User: The target is an Alba-like domain-containing DNA/RNA-binding protein from flowering plants (Mesangiospermae), and the binder is a nanobody.

Target sequence: MDRYQRVEKQKEASPINENEIRITSQGLIRNYISYATSLLQEKGVKDIVLKAMGQAISKTVAISEILKNKIPGLHQDVAISSMSITDVWEPIEEGLVPVELTRHVSMISITLSLTELNKDSPGSSTDRSV

Starting nanobody: QVQLQESGGGLVQPGGSLRLSCAASGRTFSNQATGWFRQAPGKGREFVASILSIGSNTDYTDSVKGRFTISRDNAKNTMYLQMNNLKPEDTATYYCARARRGYLELTEEGVDHWGQGTQVTVSS

Predicted structure:
């Protein structure tokens, strides 16, 4: 791939709600904290969703813990999954053709809510030990 | 169907000031982060400043800290860059940018819409 460059191929698989925050390795934790706090405490948002992939997963766990310590009464629900990402490599030399490569990446989705999660499903709520 | 239109660029002497504006048409800036990039001739496009939709949490590249101020008026769908104490190294085409939904950092790869650019030239 030395004679290629990656072209990021972005596909939105689902609608993105205003309460969804995508955590990346480049983002600043202080910005995530202040933005999430503003949504929950100032804008009347009841739920936020933190989403991250790969290297940003551990950071997202840290952000969730900081928010739970900062904002009383937050409930947490965690979902872990894997997704496929197709990268398009376009040549930087004439005479080469584009290449598509698929890789699998871990993903986490952490919902933080001021209301009880799964009111209609009481068995999913809480790990008493954290 | 978002279009971003910059204005306020021009020629200014070192030490002078300019105020750039970016107006959005079609959809609003919404809850997406916005900001400014710049590109000098022969160089890559570099981050200058960003601001979150909540009107706070600004970020700046080191070379402009203390001189540039980004602000945003969501009611007018307009973002501004106040540039003070301009230097010849600030000469560039300045681009308005909007981040993809859900992202708080403004990276070149994370921009979903770019403006056309406005030229800022700082010269004696």

What is the site like?

Model: It spans a strand carrying Ile21 and Arg22, a helix carrying Tyr32 and Tyr35, and nearby loops that include Ile16 and Thr24. The nanobody's CDR3 lies against the strand, with CDR2 at the helix. Numbering is sequential along each chain, not an antibody scheme. All structures and binding effects here are computed and would need testing by experiment.

User: With the starting design as the incumbent, what does G102P do in CDR3?

Model: Predicted binding is greatly reduced. Gly102 forms a backbone-to-backbone hydrogen bond with target Arg22, whereas the mutant cannot be placed reliably. Proline lacks an amide hydrogen and restricts the backbone, and either feature could disrupt this pairing.

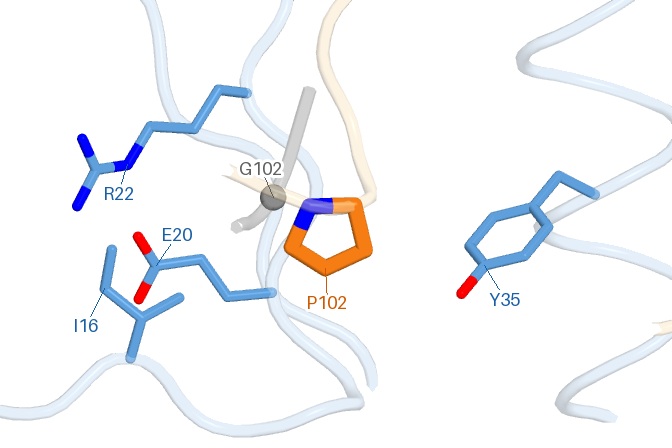
G102P is overlaid on the earlier pose, with the old residue gray, the new one orange, and target Ile16, Glu20, Arg22 and Tyr35 blue. Here and below, any dashes link polar atoms that lie close in one sampled model; only those that persist from model to model count as bonds in the text.

User: And Y103H, next door?

Model: Computed binding goes down sharply. Tyr103 rests against target Arg22 and Thr24, but histidine keeps only Arg22, and binder Leu104 loses touch with target Ile21. The smaller, more polar ring probably cannot bridge strand and loop.

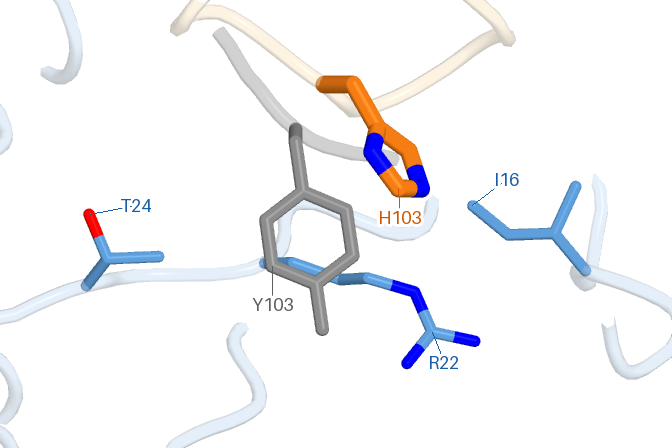
Y103H is shown beside target Ile16, Arg22 and Thr24.

User: What about G102Q?

Model: It is predicted to weaken binding. Glutamine retains the backbone bond to target Arg22, adds packing against Ile16 and Glu20, and hydrogen-bonds to the Asn17 backbone. These gains don't explain the decline; perhaps the loop needs a shape that glycine adopts more easily.

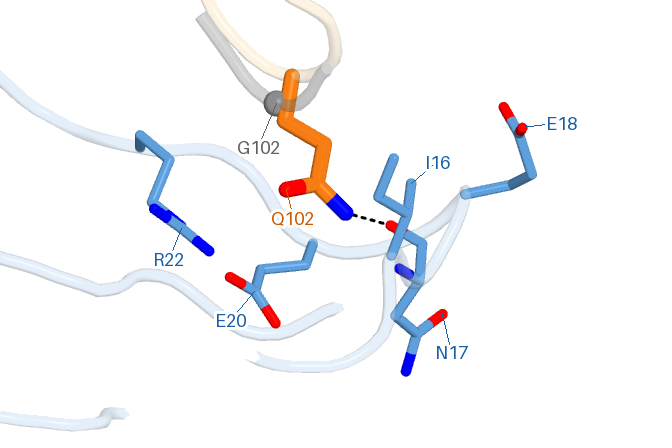
G102Q appears with target Ile16, Asn17, Glu20 and Arg22.

User: How does Q32Y+E105D fare?

Model: Predicted binding is essentially unchanged, so the incumbent stays. Neither glutamine nor tyrosine at CDR1 position 32 contacts the target steadily. In CDR3, aspartate reproduces glutamate's hydrogen bonds to target Thr24 and Tyr32 and its packing against Thr24 and Gly27. The edits could both be neutral or could offset each other.

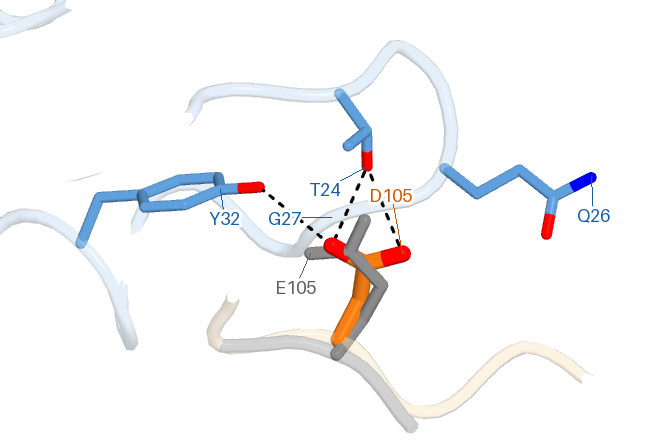
E105D is shown among target Thr24, Gln26, Gly27 and Tyr32.

User: What happens with I54L+G110Y?

Model: The modelled interface improves, and this mutant becomes the incumbent. In CDR2, Ile54 touches target Tyr35 and Ser38, while leucine touches only Tyr35. In CDR3, Gly110 has no stable contact, but tyrosine reaches target Thr24.

Elsewhere, binder Ser30 gains a hydrogen bond to target Tyr35, and binder Asn31 bonds to the target backbone at Asn17 and Glu20. Binder Asn57 loses its bond to target Asn31. The added ring and closer CDR1 engagement may both help, but neither edit can be credited alone.

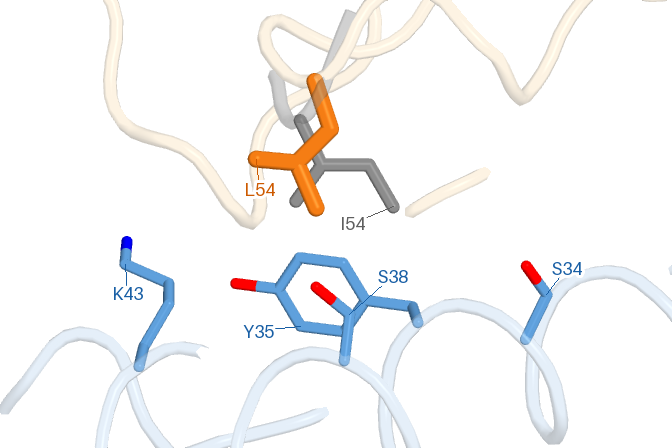
I54L is shown with target Ser34, Tyr35, Ser38 and Lys43.

User: On that background, what does N31T+L104S do?

Model: The modelled interaction gets much weaker. Besides bonding to the target's backbone, the incumbent's Asn31 contacts target Glu18 and Tyr35, while its Leu104 nestles among target Ile21, Tyr32 and Tyr35. The mutant has no dependable pose. Serine would underfill that hydrophobic patch and threonine might miss asparagine's bonds, but their effects aren't separated.

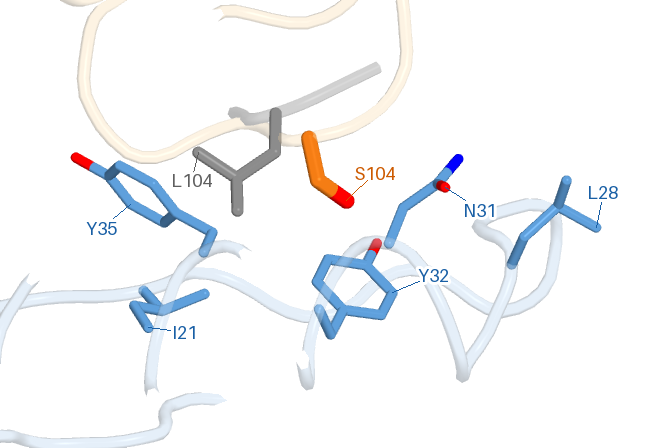
L104S appears near target Ile21, Leu28, Tyr32 and Tyr35.

User: And L104N+E109I?

Model: Computed binding drops steeply, and no convincing complex emerges. Glu109 in CDR3 has no steady target partner, so suspicion falls on putting polar asparagine where leucine meets target Ile21, Tyr32 and Tyr35. An effect of Ile109 remains possible.

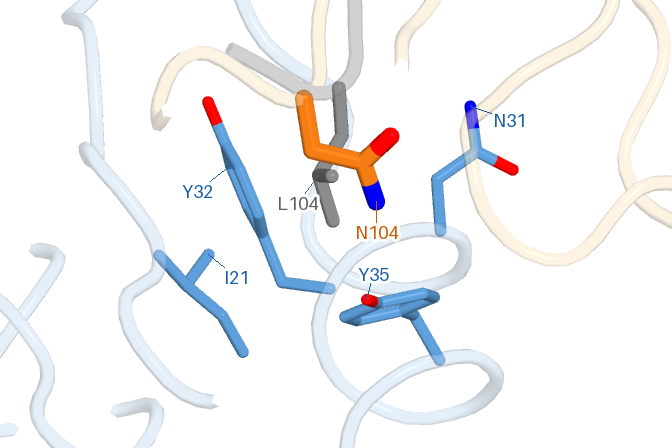
L104N is overlaid on the earlier pose beside target Ile21, Asn31, Tyr32 and Tyr35.

User: What does T107S change?

Model: Predicted binding stays about level, and the edit is not kept. Thr107 in CDR3 leans against target Gln26, whereas serine hydrogen-bonds to it. Either small hydroxyl side chain seems to suit this polar loop residue.

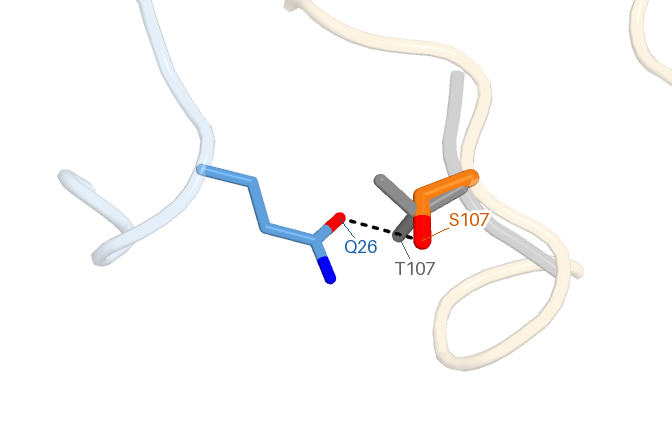
T107S is shown next to target Gln26.

User: How about N31F+G102Q?

Model: The modelled interface deteriorates severely, leaving the mutant's placement uncertain. Phenylalanine cannot make asparagine's side-chain bonds to target Asn17 and Glu20, and glutamine adds bulk where Gly102 pairs with target Arg22. G102Q alone is unfavorable in the starting design, so both edits may contribute.

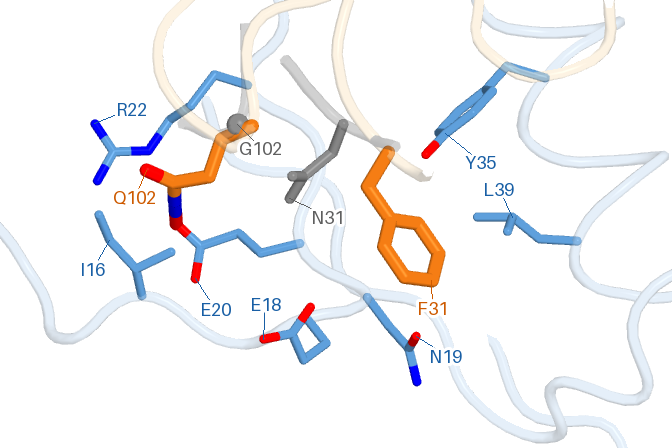
N31F+G102Q is shown with target Ile16, Glu18, Glu20, Arg22, Tyr35 and Leu39.

User: What about L52Y in CDR2?

Model: It is predicted to weaken binding greatly. Leu52 sits against target Tyr35, and with tyrosine there is no trustworthy bound arrangement. A larger ring may crowd a spot that binder Leu54 and Leu104 also approach.

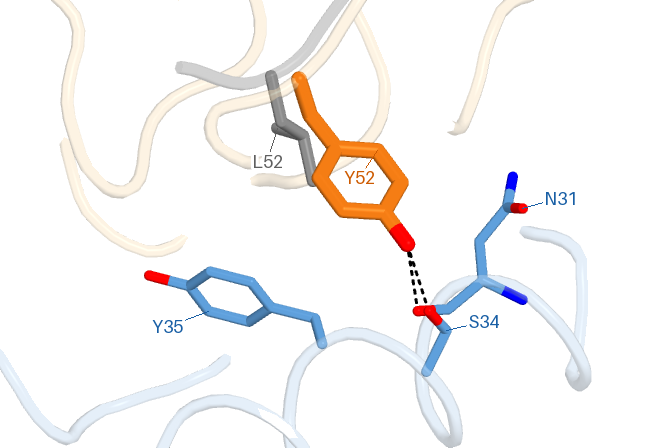
L52Y appears beside target Asn31, Ser34 and Tyr35.

User: What does E105D do by itself?

Model: Computed binding goes up, so it joins I54L+G110Y in the incumbent. Aspartate keeps the hydrogen bond to target Thr24 and the packing against Thr24 and Gly27, but gives up the Tyr32 bond. Binder Asn57 gains packing against target Asn31 and a bond to its backbone, while the backbone of binder Thr58 bonds to target Arg30.

The shorter acid may let CDR2 settle against the helix. The neutral result for Q32Y+E105D could reflect either Q32Y or the different background.

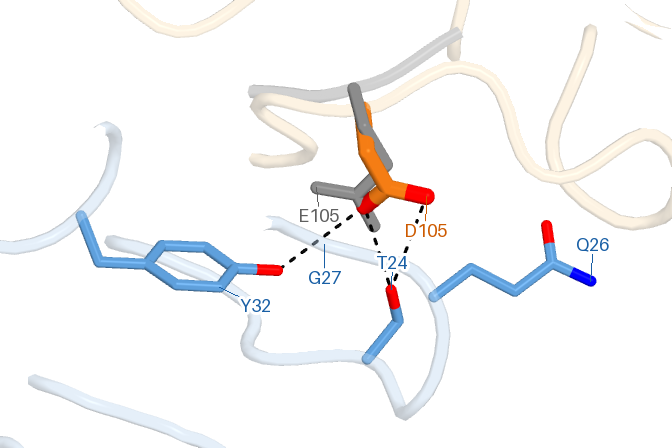
E105D is drawn with target Thr24, Gln26, Gly27 and Tyr32.

User: And D59T?

Model: Predicted binding is reduced by a wide margin. Asp59 in CDR2 lies against target Leu28, while threonine only grazes target Asn31. In CDR1, Ser30 loses its hold on target Tyr35, and binder Asn31 its bond to target Asn17. Losses in another loop suggest that the whole nanobody shifts.

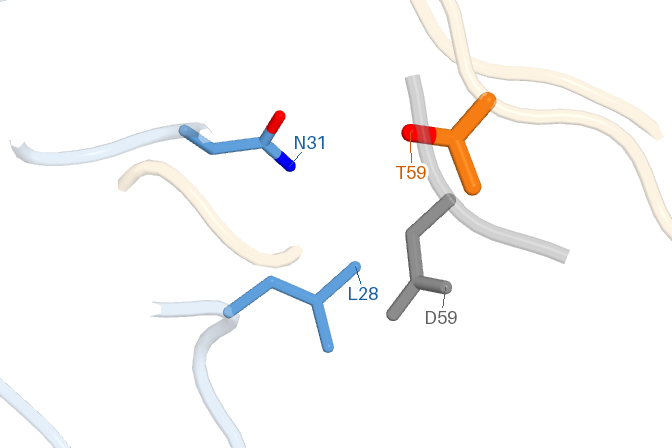
D59T is shown near target Leu28 and Asn31.

User: How does N31F fare alone?

Model: The modelled interaction gets far weaker. Phenylalanine keeps the contacts with target Glu18 and Tyr35 and adds Leu39, but forfeits the bonds to the Asn17 and Glu20 backbone. Binder Ser30 also leaves target Tyr35, and binder Asn57 loses its bond to target Asn31. Extra hydrophobic contact apparently cannot replace that polar network.

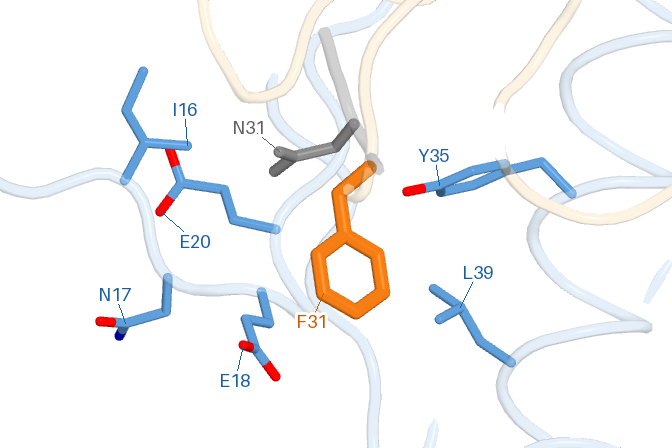
N31F appears among target Asn17, Glu18, Glu20, Tyr35 and Leu39.

User: What happens with D105R?

Model: Computed binding goes down drastically, with no reliable pose. Aspartate fits against target Thr24 and Gly27 and hydrogen-bonds to Thr24. Arginine is much longer and oppositely charged, and either difference could spoil that fit.

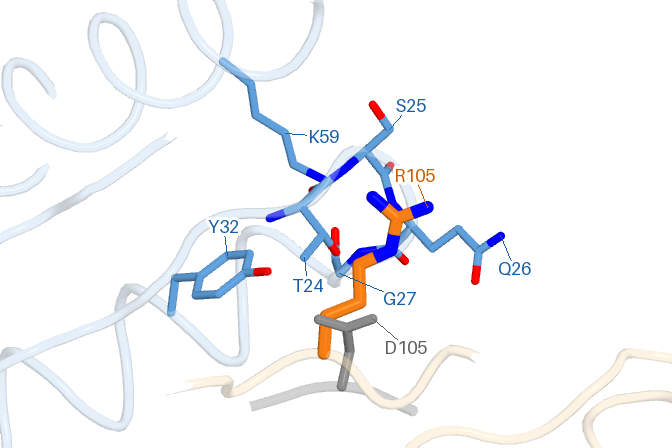
D105R is overlaid on the earlier pose near target Thr24, Gly27, Tyr32 and Lys59.

User: What about T34M in CDR1?

Model: The modelled interface deteriorates markedly. Neither residue contacts the target steadily, so the effect looks indirect, perhaps through altered packing beneath the loops. Binder Ser30 loses target Tyr35, and binder Asn31 loses its bond to target Asn17. New contacts from binder Leu54 to target Ser38 and Lys43, and from binder Arg100 to target Gln10, do not compensate.

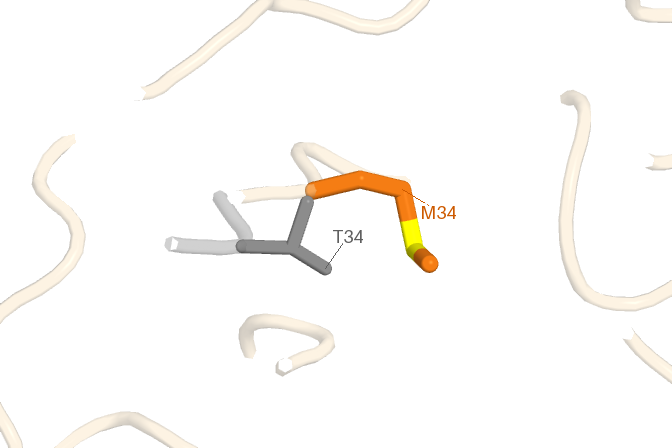
T34M is shown with no target residue close enough to draw.

User: And D105N?

Model: This is predicted to weaken binding substantially. Asparagine still hydrogen-bonds to target Thr24 and touches Gly27, but loses the packing against Thr24. Binder Ser30 again parts from target Tyr35, and binder Asn31 loses its bond to target Asn17. Since asparagine is nearly aspartate's size and glutamate is tolerated, the negative charge probably matters, although no salt bridge is evident.

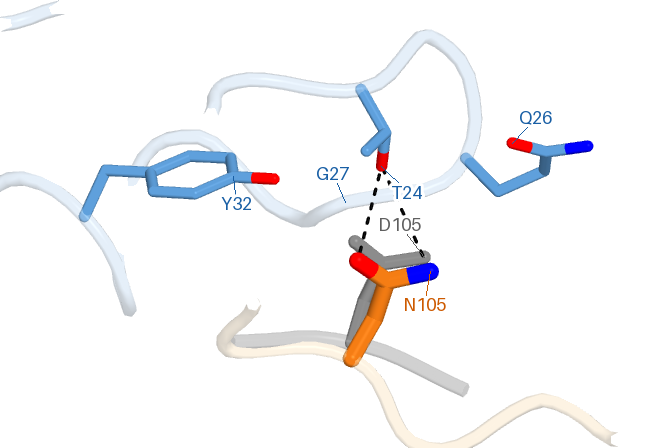
D105N is shown beside target Thr24, Gln26, Gly27 and Tyr32.

User: Which design comes out best overall?

Model: The one carrying I54L+E105D+G110Y, whose predicted binding is greatly improved over the start and whose interface is modelled with confidence.

Final nanobody: QVQLQESGGGLVQPGGSLRLSCAASGRTFSNQATGWFRQAPGKGREFVASILSLGSNTDYTDSVKGRFTISRDNAKNTMYLQMNNLKPEDTATYYCARARRGYLDLTEEYVDHWGQGTQVTVSS

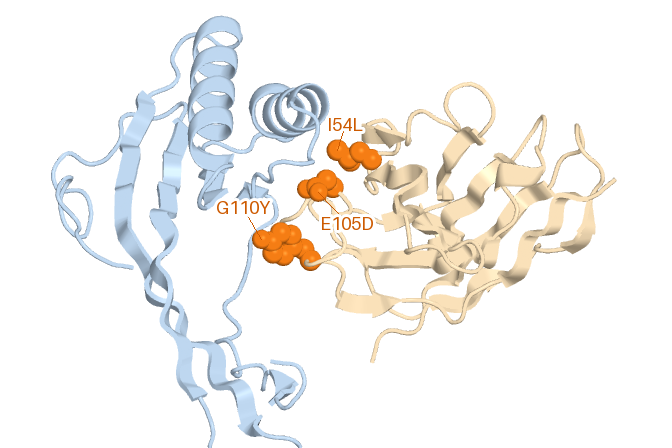
The final complex shows the target in pale blue and the binder in pale orange, with the I54L+E105D+G110Y side chains as orange spheres.

User: So what does this target want from a binder?

Model: The predictions favor a CDR3 with glycine at 102 pairing with the backbone of target Arg22, tyrosine at 103 spanning Arg22 and Thr24, and an acid at 105, preferably aspartate, against Thr24 and Gly27. Hydrophobic Leu104 appears to suit target Ile21, Tyr32 and Tyr35, though that evidence comes from paired edits.

Around this core, they favor binder Asn31 bonding to the target backbone, Ser30 and Leu52 against target Tyr35, and Asp59 beside target Leu28. Binder Leu54 and Tyr110 are favored as a pair, while position 107 accepts threonine or serine.

They disfavor proline or glutamine at 102, histidine at 103, arginine or asparagine at 105, threonine at 59, and probably small polar residues at 104. Added bulk at 31, 34 or 52 also fares poorly, and new contacts are not expected to help when they cost CDR1 its hydrogen bonds.